Tuning a minibinder against a cupin domain

The target is a cupin type-2 domain-containing protein, possibly a single domain of it, with this sequence: MSTSATISIVSPAQFDQGTAQTPGCERRAAIAPELNIASAIWGGLFEVGPGSQTGVHHHGEQETIAYVLSGICEIRWGERGETVAKARTGDFIHVPAFLLHMEINPSKQEPFRWVVVRSTATPVVINLPDDAWPTLAVRS

The binder, a 64-residue miniprotein, starts as: SLKEYPKLIYIDVNGEEHEKEFDTFKEIVEFLKELFKELRENGFTSDELAEQPFDISKVWREEQ

Computed backbone of the complex, before any changes:
């Protein structure tokens, strides 16, 4: 039996429950193998709670495109986190393969949310130690 | 005085575990780019690459 290509429409109630994350961060899959959707790419939602941040990391060969649904995210990169930009509602973000970066929610009151698309089906997160960028670790 | 060295633990194309020290985290990133290329050349799929265990840490050693 051959299977015909089809369109998958995934409602929020069907999203994966989320994976283990850094405290205050949540990633929920929408287009992923665990939802029985065969795809070369991954799609989901990412939320960083008020005052929370990720660690310094990269995604190996995966490129990431994100679109900001709400809030503001501070993104840092460079060898010591010295390059800084903010992304806000309506912005698109591209993160190249292997690029070390960190996401910080500068708001103490509002979550930051974005749609995340990754260029391969299974997410890759390669973390550095918590103090890889020591100057940033002391700020709040 | 103590000097800080980034350290990577990885699995090579033959399934053998290695531990390697570097001067910078950027050097670890460049090494991983070449390792992923080698894994691809040896037939590893994207899902198999996603399953590769990597541990990145620091060690401190006395300078002579």
């Amino acid at each position: 039996m051959s299977t015909s290509a089809t369109i998958s429409i995934v409602s929020p109630a069907q999203f994966d429950q989320g994976t283990a994350q850094t405290p205050g961060c949540e990633r929920r899959a929408a287009i992923a193998p665990e939802l029985n959707i065969a795809s070369a790419i991954w799609g989901g939602l990412f939320e960083v709670g008020p005052g929370s941040q990720t660690g310094v990391h990269h995604h190996g060969e995966q490129e990431t495109i994100a679109y900001v649904l709400s809030g503001i995210c501070e993104i840092r990169w460079g060898e010591r986190g010295e390059t800084v930009a903010k992304a806000r509602t309506g912005d698109f973000i591209h993160v190249p393969a292997f690029l070390l970066h960190m996401e910080i929610n500068p708001s103490k009151q509002e979550p930051f949310r974005w749609v995340v698309v990754r260029s391969t089906a299974t997410p890759v997160v390669i973390n550095l130690p918590d103090d890889a960028w020591p100057t940033l670790a002391v700020r709040s | 005085s103590l000097k800080e060295y980034p350290k990577l633990i990885y699995i090579d194309v033959n399934g053998e575990e290695h531990e390697k020290e570097f001067d910078t985290f950027k050097e670890i990133v460049e090494f991983l780019k070449e390792l992923f290329k080698e894994l691809r050349e040896n037939g590893f799929t994207s899902d198999e690459l996603a399953e590769q265990p990597f541990d990145i840490s620091k060690v401190w050693r006395e300078e002579q």

The site lies in the target's loops, where nonpolar F98, L100, I126, L128 and P129 mix with polar H58, T120 and T122 and acidic E61, E79 and D131. All structures and binding effects described here are computed predictions, not measurements. Each step mutates the parent, meaning the best design so far.

What happens with S57E, which puts an acid on binder strand 3 where serine only grazes target P129? Predicted affinity is lower, so serine stays. Glutamate makes the same marginal contact, which leaves the loss unexplained, though extra negative charge may be unwelcome at an acidic site.

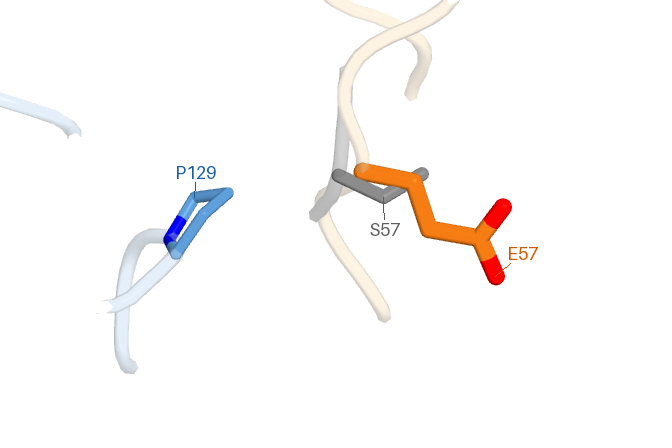
S57E beside target P129, with the old side chain gray, the new one orange and target residues blue. The close-ups each come from a single predicted structure, whose polar contacts are dashed; the discussion ignores those that don't recur across predictions.

How does P6F/S46D fare, given that binder P6 on strand 1 has no stable target contact and S46 on helix 2 rests against target T120? Predicted affinity is higher, and both mutations enter the parent. Binder D46 packs against target T120 and A121 and hydrogen-bonds to the A121 backbone, perhaps outweighing its closeness to the like-charged E61. Binder F6 finds no steady partner, while L32 gains contact with target I126 and K26 loses its packing against target E79. Neither mutation can be credited alone.

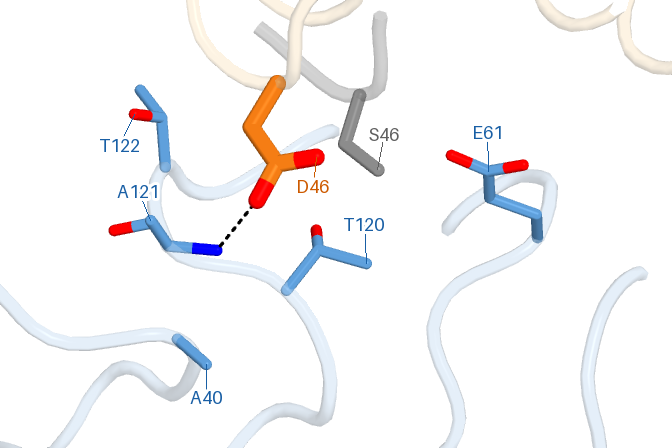
S46D with target A40, E61, T120, A121 and T122.

Binder F25 on helix 1 lies against target L128, P129 and A132, so what does F25Y do? It lowers predicted affinity and is dropped. Tyrosine touches the same residues, so the contacts offer no explanation; its hydroxyl may be costly to place against a nonpolar patch.

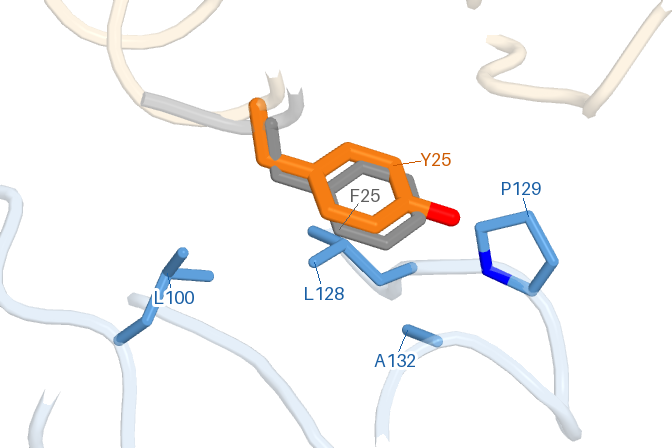
F25Y with target L100, L128, P129 and A132.

What follows from R40Q, where the binder's helix 1 arginine forms a salt bridge with target E61? Predicted affinity is far lower, and arginine is retained. The variant cannot be placed reliably on the target. Glutamine is shorter and uncharged, so losing the bridge is a plausible cause.

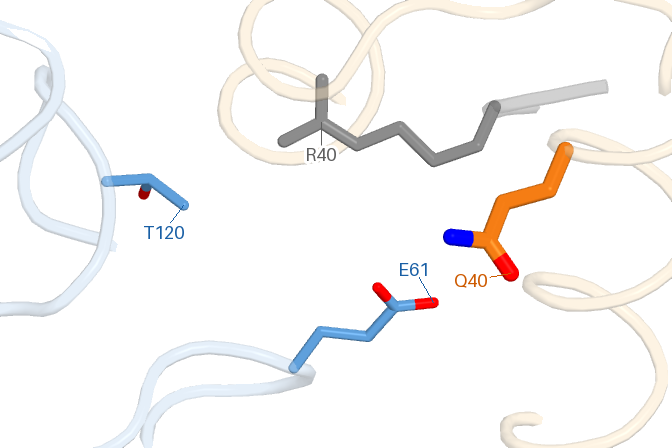
R40Q with target E61 and T120.

What about F25A/D47L, replacing both the binder ring against target L128, P129 and A132 and the helix 2 aspartate that hydrogen-bonds to target T122? Predicted affinity is about the same, and the parent stands. Binder A25 merely brushes target L100 and L128, as L47 does T122. However, binder F6 now settles against target P129 and A132, which may compensate for the missing ring.

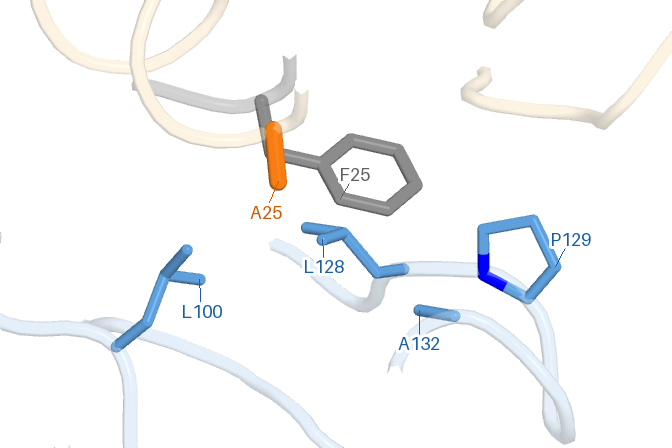
F25A with target L100, L128, P129 and A132.

D46E/D47E lengthens two acids on binder helix 2, the first touching target T120 and A121, the second bonded to T122. What is the effect? The pair gives lower predicted affinity and is discarded. Both hydrogen bonds disappear, although binder E46 still meets target T120 and F25 gains contacts with target E79 and L100. The shorter aspartates probably fit this loop's geometry better.

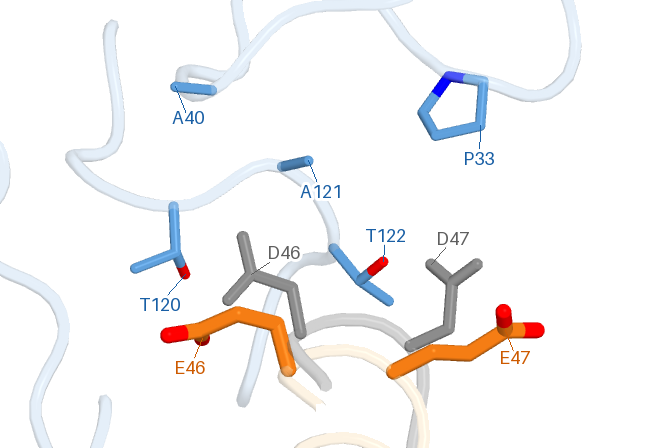
D46E/D47E with target P33, A40, T120, A121 and T122.

How does the binder respond to L32Q, which swaps a helix 1 leucine against target I126 for a polar amide? Predicted affinity is higher, making this the parent. Binder Q32 hydrogen-bonds to target H58, and that specific pairing plausibly repays the lost nonpolar contact. Binder R40 also adds packing against target E61, while D46 is no longer close to that acid or packed against target A121.

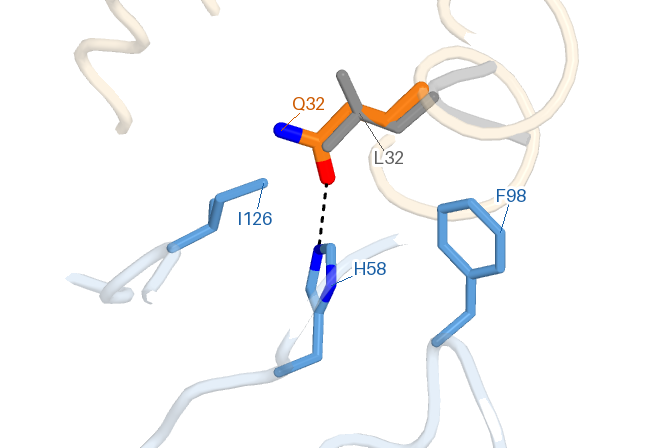
L32Q with target H58, F98 and I126.

With binder R40 both packed against and salt-bridged to target E61, what does R40Y bring? The result is lower predicted affinity, so R40 stays. Tyrosine preserves the packing but cannot supply the charge, the likely reason for the loss. Nearby contacts shift too: binder D46 gains a hydrogen bond to target T120, while F36 and A50 lose their packing on target E61 and T122, respectively.

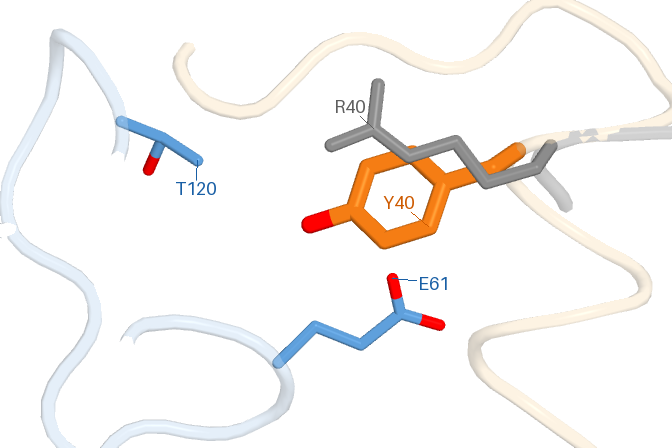
R40Y with target E61 and T120.

F25V/K58R changes the binder ring beside target L128, P129 and A132, along with the strand 3 lysine that holds target D131 by a salt bridge and a bond to its backbone. How does it compare? Its predicted affinity is lower, and neither mutation is kept. Binder R58 reproduces the lysine's interactions, whereas V25 meets target L100 and L128 but gives up P129 and A132. Binder F6 does not fill in here, which may matter, though arginine could share the blame.

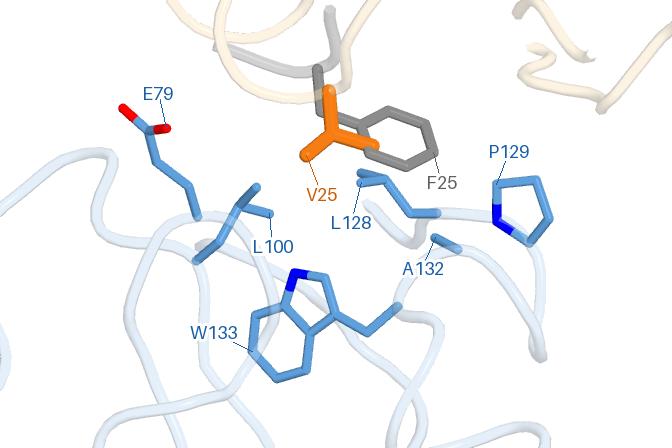
F25V with target E79, L100, L128, P129, A132 and W133.

What comes of V29A/D46E/I56Y/K58R? In the parent, helix 1 V29 sits against target F98 and L100, D46 skims target T120 to T122, strand 3 I56 meets target L128 and P129, and K58 pairs with target D131. Predicted affinity is far lower, and the set is rejected. No dependable binding pose emerges. Shrinking one nonpolar contact while enlarging another may spoil the fit, but the individual effects cannot be separated.

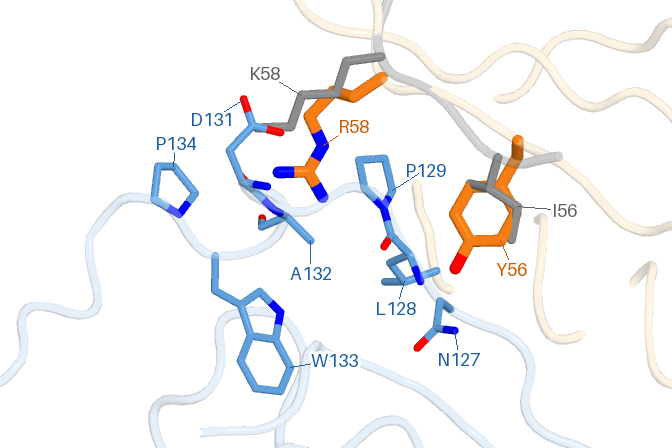
K58R and I56Y, with the variant laid onto the parent's pose, beside target N127, L128, P129, D131, A132, W133 and P134.

Where does K33A/L49M/F54Y/K58E lead? Binder K33 on helix 1 leans on target F98, L49 on helix 2 grazes target E61, loop residue F54 contacts target I126, and K58 bridges to target D131. Predicted affinity ends up far lower, leaving the parent in place. Binder A33 and M49 keep the old contacts and Y54 adds target V124, but I56 loses target L128. Binder E58 touches target P129 and faces D131 with a like charge, its bonds to it gone. That reversal is the likeliest cause, although it is not tested alone.

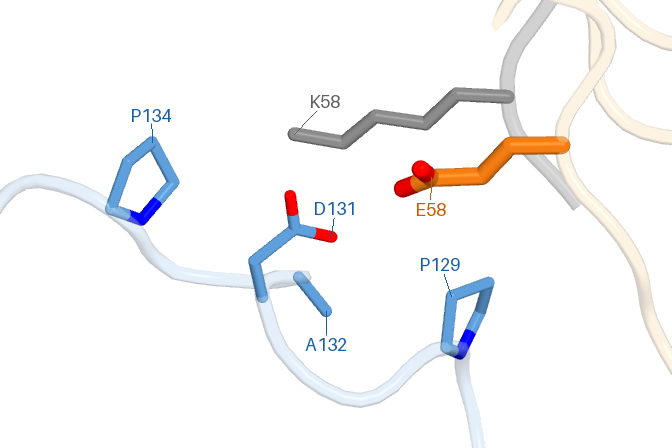
K58E with target P129, D131, A132 and P134.

What does F36Y do on binder helix 1, where phenylalanine lies against target E61, F98 and I126? Predicted affinity is essentially unchanged, so the parent keeps F36. Tyrosine holds on to target E61 and F98 but not I126, suggesting that either aromatic ring serves here.

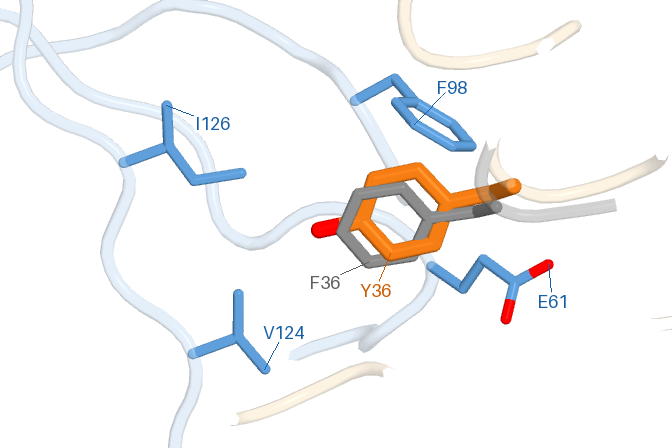
F36Y with target E61, F98, V124 and I126.

And R40L, which puts a nonpolar side chain in place of the binder arginine paired with target E61? Predicted affinity is far lower, and the mutation is set aside. Leucine makes no lasting target contact. Together with glutamine and tyrosine, it points to a need for a long, positively charged side chain here.

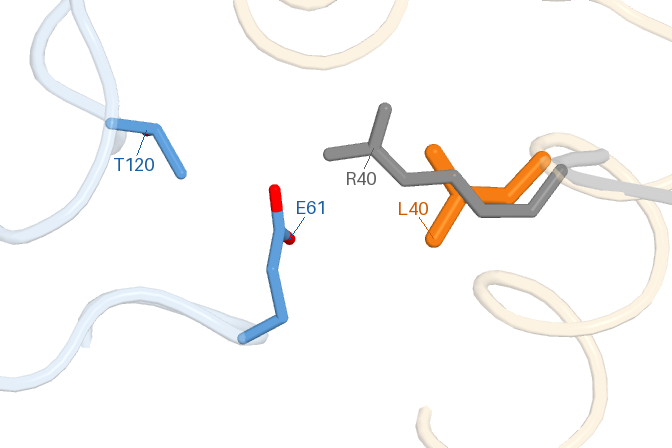
R40L with target E61 and T120.

What is the result of F25P, exchanging the helix 1 ring against target L128, P129 and A132 for proline? This variant has higher predicted affinity and becomes the parent. Binder P25 keeps target L128, F6 takes over target P129 and A132, and K26 again packs against target E79. The handover to F6 resembles that in the alanine variant, but proline holds L128 more fully, which may explain the gain.

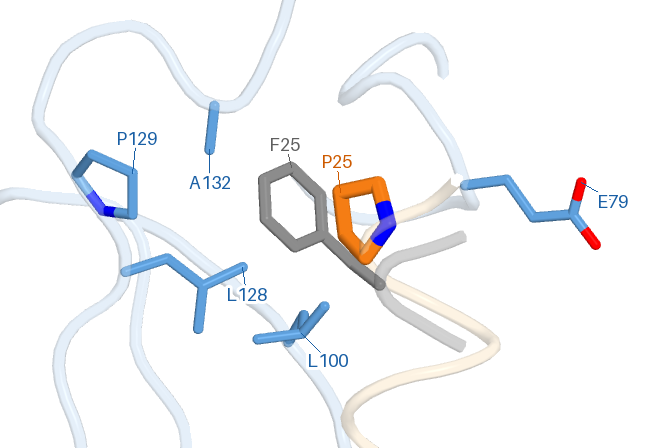
F25P with target E79, L100, L128, P129 and A132.

How does F36Y behave in this parent, whose F36 touches target G60, E61, F98 and I126? Predicted affinity again stays about level, and the mutation is not adopted. Tyrosine loses only target I126, so that contact appears dispensable for this ring.

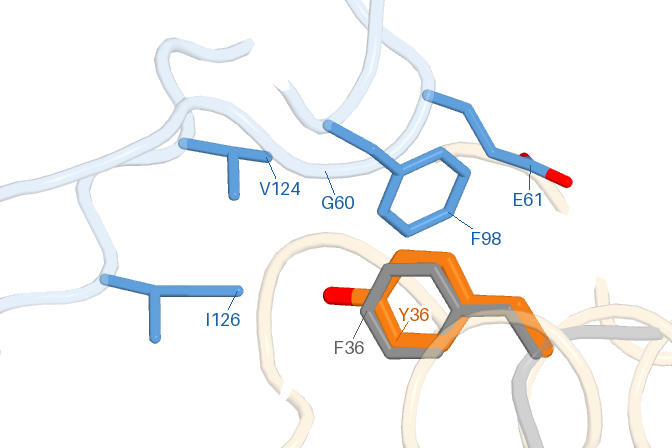
F36Y with target G60, E61, F98, V124 and I126.

Binder L49 on helix 2 lightly brushes target E61, so what happens with L49H? Predicted affinity is lower, and leucine remains. Histidine touches E61 just as lightly, while binder F36 loses target G60. The contacts explain little, but a polar ring might disturb the binder's own packing.

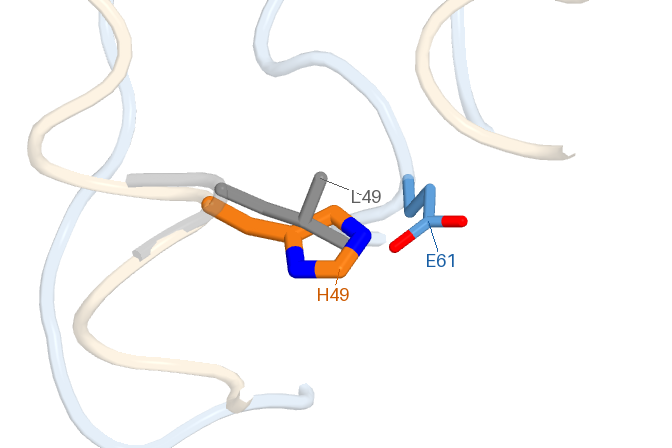
L49H with target E61.

How does E21D/F36Y/L39Y/D47E perform? Binder E21 on strand 2 and L39 on helix 1 have no steady target partners, F36 meets target G60, E61, F98 and I126, and D47 hydrogen-bonds to target T122. Predicted affinity is higher, and all four carry forward. Binder D21, Y39 and E47 make no stable target contact, Y36 retains only target E61 and F98, and D46 is again near the like-charged E61. These contacts do not account for the gain, which might arise within the binder's fold.

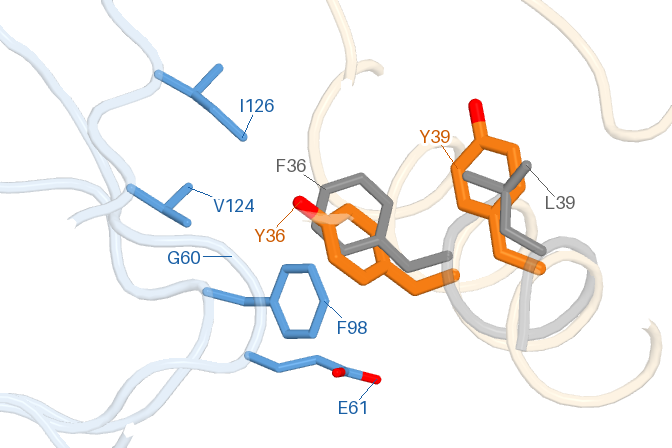
F36Y and L39Y with target G60, E61, F98, V124 and I126.

What does H18Y change, at a binder strand 2 position with no regular target contact? Predicted affinity is about the same, so histidine stays. Tyrosine does not engage the target either, probably because the position lies too far from the interface.

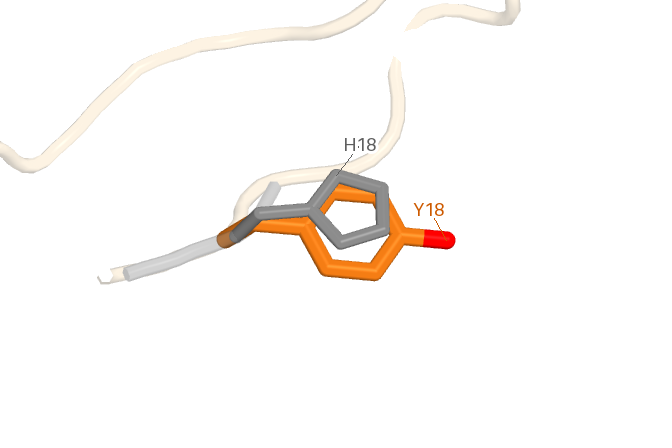
H18Y, with no target residue close enough to draw.

The best design carries P6F/E21D/F25P/L32Q/F36Y/L39Y/S46D/D47E, with a confidently modelled interface and far higher predicted affinity than the start. Its sequence is: SLKEYFKLIYIDVNGEEHEKDFDTPKEIVEFQKELYKEYRENGFTDEELAEQPFDISKVWREEQ

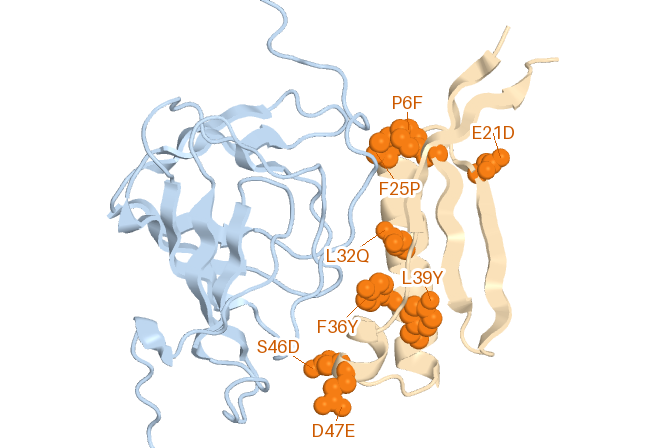
The whole final complex, with the target pale blue, the binder pale orange and side chains that differ from the start as orange spheres.

Against this target, the predictions favor positive side chains facing the site's acids: binder R40 with target E61, K58 with D131, and K26 with E79. The evidence is strongest for R40, where every replacement lowers predicted affinity. Binder K58 is changed only in combinations, and K26 is untested.

They also favor close packing over the nonpolar loops, with binder V29 against target F98 and L100, phenylalanine or tyrosine at binder position 36 against target F98, binder F54 against target I126, and binder I56 against target L128 and P129. Proline suits binder position 25 when F6 can cover target P129 and A132. Among polar contacts, they favor glutamine at binder position 32 to bond with target H58 and, less certainly, a short aspartate at 46 beside target T120.

The predictions argue against removing the charge at binder position 40, and against glutamate at 57, tyrosine at 25 or histidine at 49. An acid at 58, or a smaller residue at 29 alongside a bulkier one at 56, also looks unfavorable, though that evidence comes only from combined mutations.